Student: The target is the bacterial DNA polymerase III chi subunit: MSQVTFYLMNEQDDAQASAVEWLACQLAAESWGAGHLYLFCDDEAQALRLDELLWQLPPERFVPHQLQGESGQAPVEIGHQPPKRRYARLINLARETPLFAGHFAQVVDFVPTDETQKQQARERYKHYRQAGHALEMRDQPVLAAPDPAQP

The starting minibinder is: MSEEERELRDFLVRARLVRKFLKYILGDEERIREVDEIEAGEDEEALIKFVVKISDDYRGDPIKHEDLKHVLEKIKPDAHEEYVKRLKREGR

In silico complex, binder last:
Amino acid sequence: MSQVTFYLMNEQDDAQASAVEWLACQLAAESWGAGHLYLFCDDEAQALRLDELLWQLPPERFVPHQLQGESGQAPVEIGHQPPKRRYARLINLARETPLFAGHFAQVVDFVPTDETQKQQARERYKHYRQAGHALEMRDQPVLAAPDPAQP
Amino acid sequence: MSEEERELRDFLVRARLVRKFLKYILGDEERIREVDEIEAGEDEEALIKFVVKISDDYRGDPIKHEDLKHVLEKIKPDAHEEYVKRLKREGR
């Protein structure tokens, strides 16, 4: 059984990143020190976008990360395949329900503003519930400015 | 993929990691040009020595120094281990 948290988005995408992708990077930056996490993407193109974005968000803050399949064991791994390593937290960016969600203590998911994507998120919510996961909804957070004392 | 192609890909990934760290974390445009030359030469040992040199330059900045040690570990774990041992000897 996993703890699944859905963030209800209330912002539209900007020119450089989706609101979901932006929030995923901020959440990763806030939590990688507490345990390794996996950013699960829909496809390789999204994984590459997240890899690049995580260099920029939060500004001037180093988040050690790598793409799945690269050598090493960075605390943040980004991929579009089922995870091959053990992680404390899954951040789901894929459209389909990750069937491996139960292998994570914590799962983060999103309800985007687009109506088609909202319906997909409702289906993921239903699948998590049917699988017996604990579910929680939260409003999109207002993230604080980077704390200079954090890595 | 051949062994040679895989080794080149791994090297290019490591060089890009160093370049991005210089760009986004340090804002060091001069050193970015140096990484470009190292990448063009496909010289992994030069890349490792380059990261060690930068790490030494940042010993007075605990946050950036720790970040650079993570970069070194990612590109070459045994070089990172040697660097940490050296720091302990010098911290006396």
């Amino acid at each position: 059984m996993s703890q699944v948290t859905f963030y209800l988005m209330n912002e539209q995408d900007d020119a450089q990143a989706s609101a979901v992708e932006w929030l995923a990077c901020q959440l990763a930056a806030e939590s990688w020190g507490a345990g390794h996490l996996y950013l699960f993407c829909d496809d390789e193109a999204q994984a590459l976008r997240l890899d690049e974005l995580l260099w920029q968000l939060p500004p001037e803050r180093f988040v050690p990360h790598q793409l799945q399949g690269e050598s090493g064991q960075a605390p943040v791994e980004i991929g579009h395949q089922p995870p091959k390593r053990r992680y404390a937290r899954l951040i789901n960016l894929a459209r389909e329900t990750p069937l491996f969600a139960g292998h994570f203590a914590q799962v983060v998911d999103f309800v985007p503003t687009d109506e088609t994507q909202k319906q997909q998120a409702r289906e993921r919510y239903k699948h998590y519930r049917q699988a017996g996961h604990a579910l929680e909804m939260r409003d999109q957070p207002v993230l604080a400015a980077p704390d200079p004392a954090q890595p | 993929m051949s062994e040679e192609e895989r080794e080149l890909r791994d090297f290019l990934v490591r060089a890009r990691l160093v370049r991005k760290f210089l760009k986004y974390i340090l804002g060091d445009e001069e050193r970015i040009r140096e990484v470009d030359e190292i990448e063009a030469g496909e010289d992994e040992e030069a890349l490792i020595k380059f990261v060690v040199k930068i790490s030494d330059d940042y010993r007075g900045d605990p946050i950036k120094h720790e970040d650079l040690k993570h970069v070194l570990e990612k590109i070459k774990p045994d070089a990172h281990e040697e660097y940490v041992k050296r720091l302990k000897r010098e911290g006396r």

Every structure and binding outcome here is a computed prediction, not a measurement.

Would one expect the binder mutant K20F/Y24A to bind less well than the starting design?

Tutor: Yes, far weaker binding is predicted. In the binder's first helix, K20 forms a salt bridge with target E52, and Y24 hydrogen-bonds to it. Both lie against target W55, and Y24 also touches target Q56. Neither replacement can make those polar bonds, which may be why the mutant has no reliable docking position.

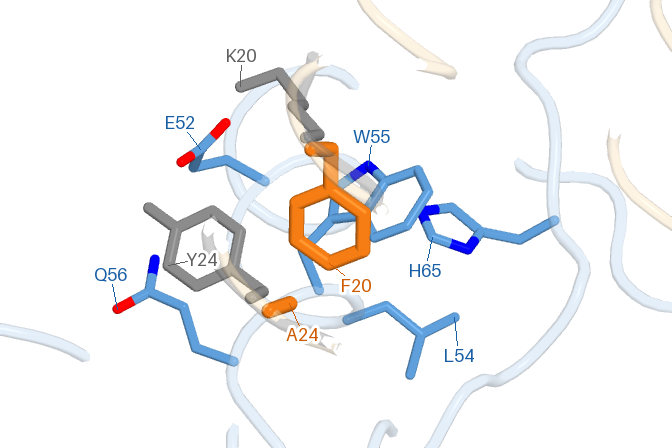
K20F/Y24A laid onto the starting pose near target E52, W55 and Q56, with old side chains gray, new ones orange and target residues blue. Here and below, any dashes link polar atoms that lie close in one sampled model; only those that persist from model to model count as bonds in the text.

Student: Is the binder worse after F21H?

Tutor: Yes, it is predicted to bind far worse. F21, in helix 1, rests against target W55 and F62, whereas the mutant cannot be placed with confidence. Histidine keeps a ring but is smaller and more polar, which probably suits that aromatic patch poorly.

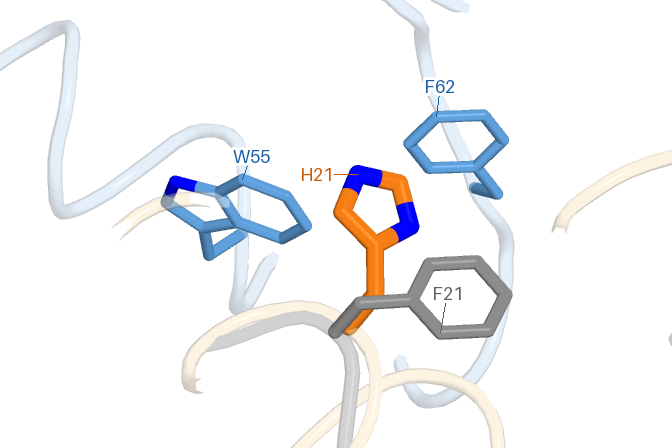
F21H laid onto the starting pose beside target W55 and F62.

Student: What does V13R/I63F do to affinity?

Tutor: It sharply reduces predicted affinity. Binder V13 touches target E70, while I63, in binder helix 4, has no steady partner. Arginine near glutamate sounds attractive, but no convincing complex forms, and neither mutation can be blamed separately.

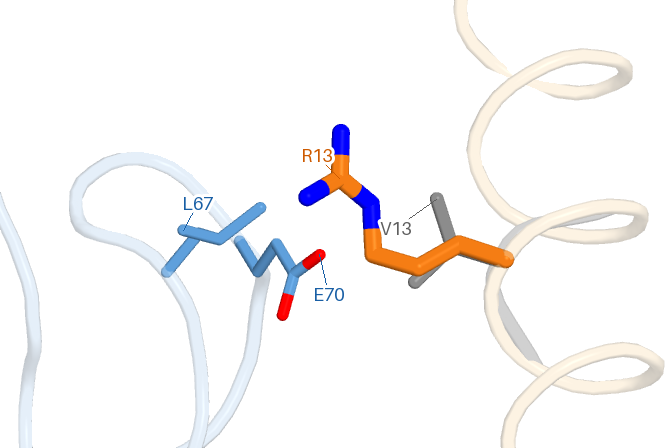
V13R laid onto the starting pose near target L67 and E70.

Student: Up, down or flat: how does Y24R/D67W affect binding?

Tutor: Far down, in the prediction. The binder gives up the tyrosine that meets target E52, W55 and Q56, and puts a bulky ring where D67 touches target F62. Either could hurt, and the mutant's placement is too uncertain to tell. The starting design remains the current lead.

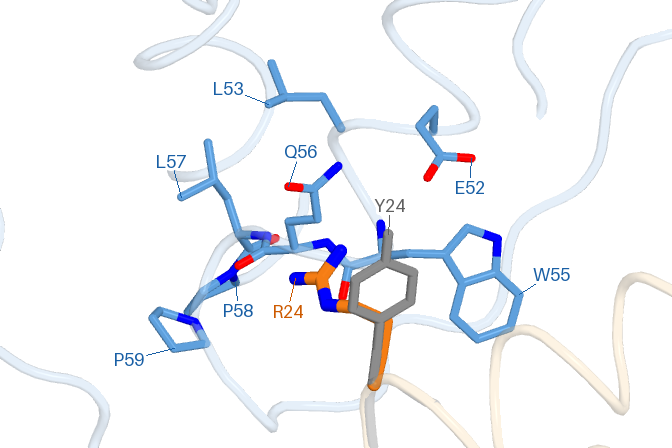
Y24R laid onto the starting pose near target E52, W55 and Q56.

Student: Is I25K/K74L expected to bind less well than the current lead?

Tutor: No, far better binding is predicted, and this becomes the current lead. Binder I25 leans on target E60 and F62; K25 instead hydrogen-bonds to the backbone of target W55, P58 and R61. Lysine's ammonium group is a natural partner for backbone carbonyls. In helix 4, K74L trades a hydrogen bond to the target's S71 backbone for nonpolar contact with its P64 and A74. Binder R16 also gains a salt bridge with target E70. Both mutations look helpful, but their shares cannot be separated.

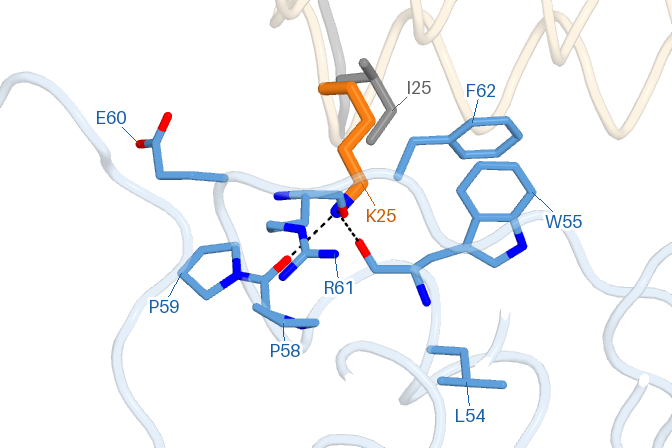
I25K among target W55, P58, E60, R61 and F62.

Student: Does D10G/Y24V make a worse binder than the current lead?

Tutor: Yes, modelled binding is worse. Binder V24 still touches target W55 but no longer reaches E52 or Q56, and G10 only grazes target S71, which D10 rests against. Binder R16 also loses its salt bridge. The shorter side chains seem to cost more than new contacts with target R61 repay.

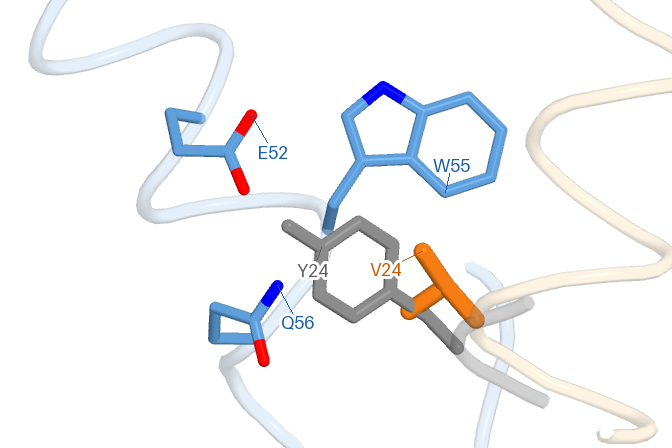
Y24V beside target E52, W55 and Q56.

Student: What happens to affinity with D10N/D67Y?

Tutor: It is predicted to fall. Binder N10 adds a hydrogen bond to target S71, and Y67 touches target F62 as D67 does. However, binder K25 loses its bond to the target's P58 backbone, so the cost may be indirect.

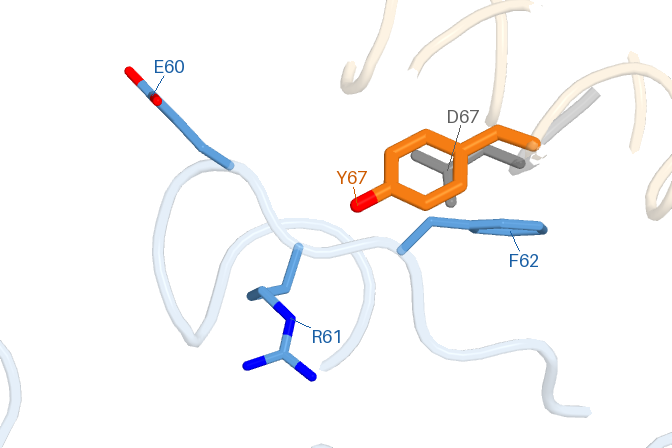
D67Y near target E60, R61 and F62.

Student: Up, down or flat for F21M/L74I?

Tutor: Predicted binding goes down. Binder M21 still meets target W55 and F62, while I74 keeps target P64 but exchanges A74 for F62. Since contact largely persists, shape may be the issue: methionine lacks a flat ring, and isoleucine branches closer to the backbone than leucine.

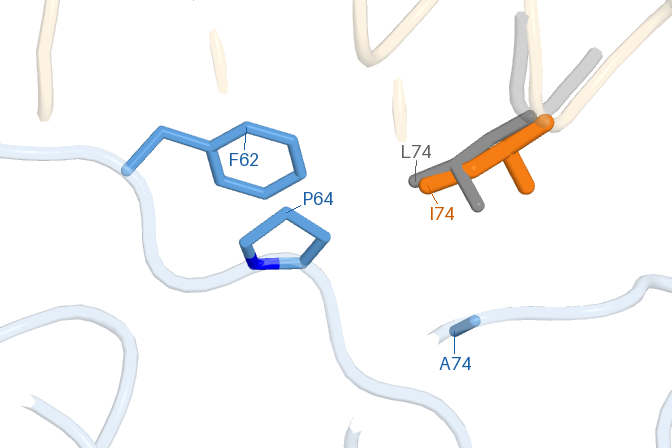
L74I beside target F62, P64 and A74.

Student: Should one expect F21W to bind less well than the current lead?

Tutor: Yes, weaker binding is predicted. Tryptophan keeps phenylalanine's partners, target W55 and F62, but binder K25 stops resting against W55. The larger ring may disturb its neighbour's fit.

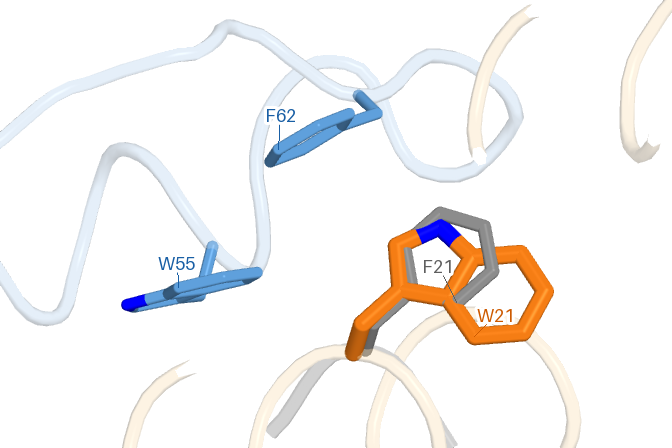
F21W beside target W55 and F62.

Student: Is the binder worse after K20A/F21N?

Tutor: Yes, far worse by prediction, with no dependable bound arrangement. Alanine cannot make K20's salt bridge to target E52, and asparagine offers little of F21's nonpolar surface to target W55 and F62. Both losses plausibly matter.

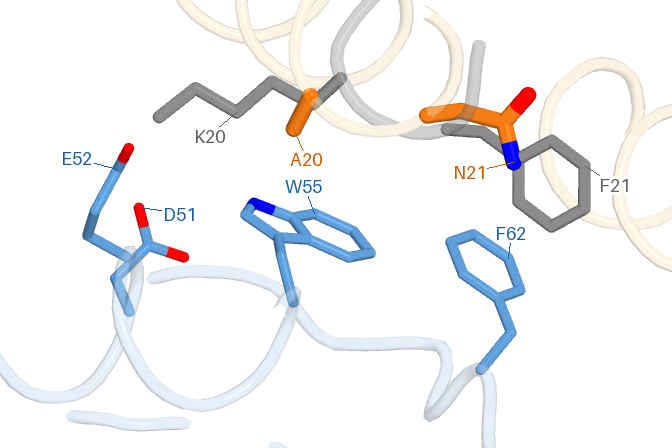
K20A/F21N near target E52, W55 and F62.

Student: What does K20F/K64A do to affinity?

Tutor: It greatly lowers computed affinity, and the binder's placement becomes uncertain. Binder K64 only brushes target E60, so the likelier cause is losing K20's charge pairing with target E52, though K20 is not changed alone.

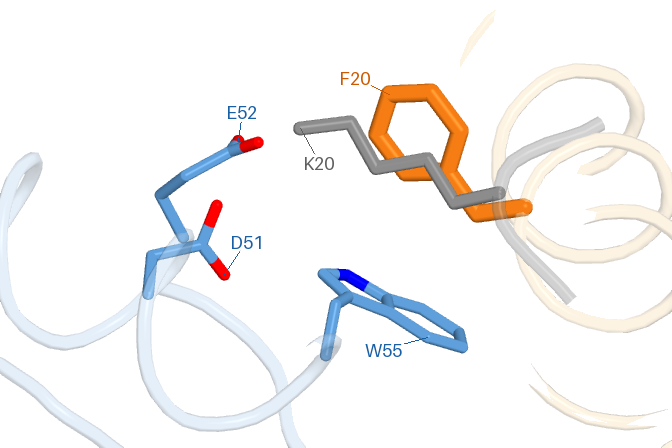
K20F near target D51, E52 and W55.

Student: Up, down or flat: where does L17N take binding?

Tutor: Up, in the prediction, making this the current lead. Asparagine touches target W55 from helix 1, as leucine does. Elsewhere, binder I63 and D67 gain contact with target R61, including a salt bridge from D67, while binder F21 and K25 lose packing against target W55, and L74 against target P64. The binder may settle differently, but these mixed changes do not clearly explain the gain.

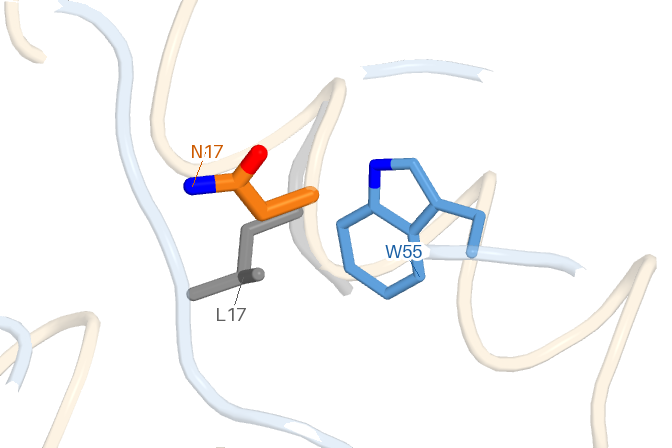
L17N beside target W55.

Student: Is N17F/F21V expected to bind less well than the current lead?

Tutor: Yes, far weaker binding is predicted, and no credible docking emerges. The mutant adds bulk beside target W55 and removes the ring that meets target F62. Given the other substitutions at binder position 21, the short valine is a reasonable suspect, although F17 may contribute.

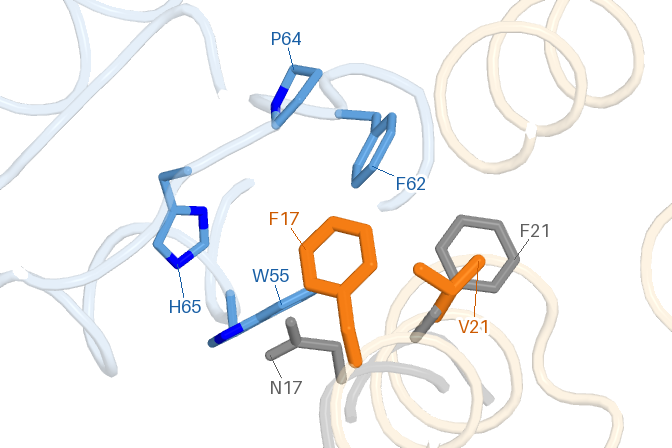
N17F/F21V near target W55, F62, P64 and H65.

Student: Is F21M alone worse than the current lead?

Tutor: Yes, it is predicted to bind worse. Here binder F21 lies against target F62, whereas M21 touches target W55 instead. Binder K25 regains its packing against W55, but that does not compensate. A flexible chain apparently fills this spot less well than a phenyl ring.

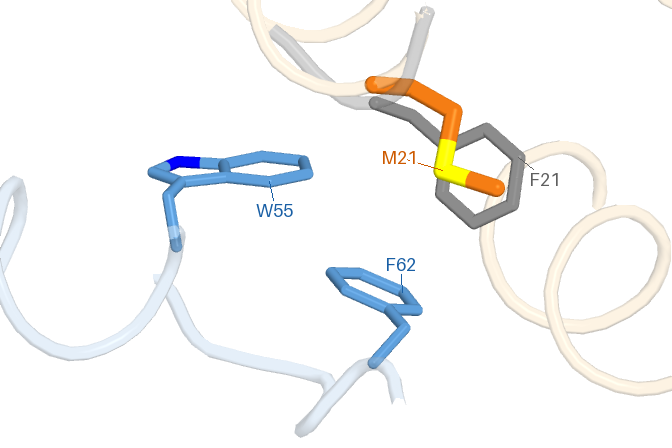
F21M beside target W55 and F62.

Student: How does D67F/V71L change affinity?

Tutor: It raises predicted affinity, and this becomes the current lead. In helix 4, F67 gives up aspartate's salt bridge to target R61 and hydrogen bond to the target's F62 backbone, yet stays against both residues. L71 touches target F62, as valine does. Larger nonpolar side chains may cover that ring well enough to outweigh those bonds and some packing lost elsewhere, but the credit belongs to the pair.

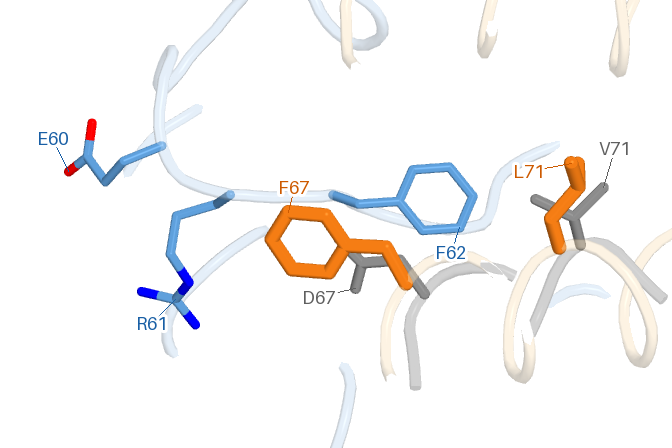
D67F/V71L near target E60, R61 and F62.

Student: Up, down or flat with D10S/F67Y?

Tutor: Modelled binding goes down, so the current lead stands. Binder S10 keeps the hydrogen bond to target S71, and Y67 keeps phenylalanine's contacts while bonding to the target's E60 backbone. But binder K25 loses its bond to target P58, as in the other Y67 mutant. The hydroxyl may disturb that loop, though both mutants also change binder D10.

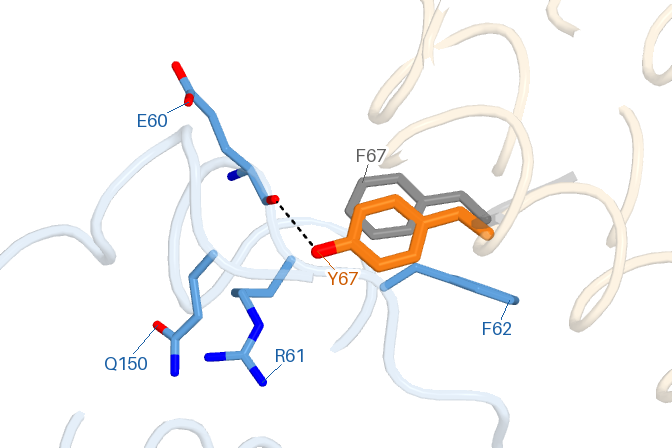
F67Y near target E60, R61 and F62.

Student: Which design comes out best overall?

Tutor: The one carrying L17N/I25K/D67F/V71L/K74L, predicted to bind far better than the start, with a confidently modelled interface: MSEEERELRDFLVRARNVRKFLKYKLGDEERIREVDEIEAGEDEEALIKFVVKISDDYRGDPIKHEFLKHLLELIKPDAHEEYVKRLKREGR

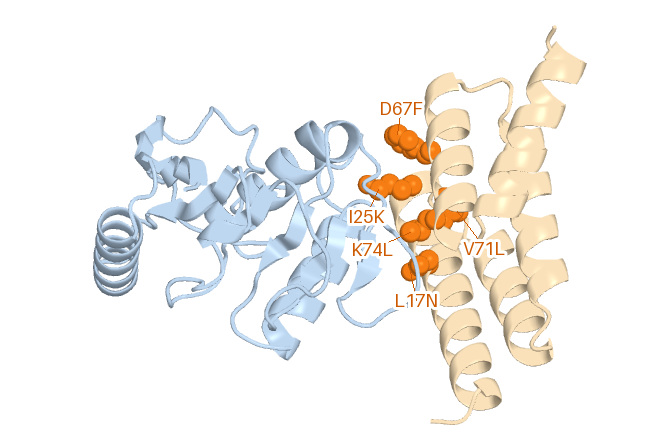
The whole final complex, with the target pale blue, the binder pale orange and side chains that differ from the start as orange spheres.

Student: What does this target want from a binder?

Tutor: The predictions favor covering the target's W55 and F62, with polar bonds around them. On binder helix 1, that means phenylalanine at 21 against target F62, lysine at 20 and tyrosine at 24 lying on target W55 while bonding to E52, and lysine at 25 reaching the target backbone at W55, P58 and R61. Asparagine is preferred to leucine at 17, and binder D10 and R16 engage target S71 and E70, respectively.

On helix 4, they favor nonpolar side chains: phenylalanine at 67 and leucine at 71 join binder H70 around target F62, while leucine at 74 meets target P64 and A74.

They disfavor a larger, more polar or more flexible residue at binder position 21. On the less direct evidence of paired mutations, they also disfavor replacing K20 or Y24, or putting tyrosine at 67, where even an added hydrogen bond comes with weaker predicted binding.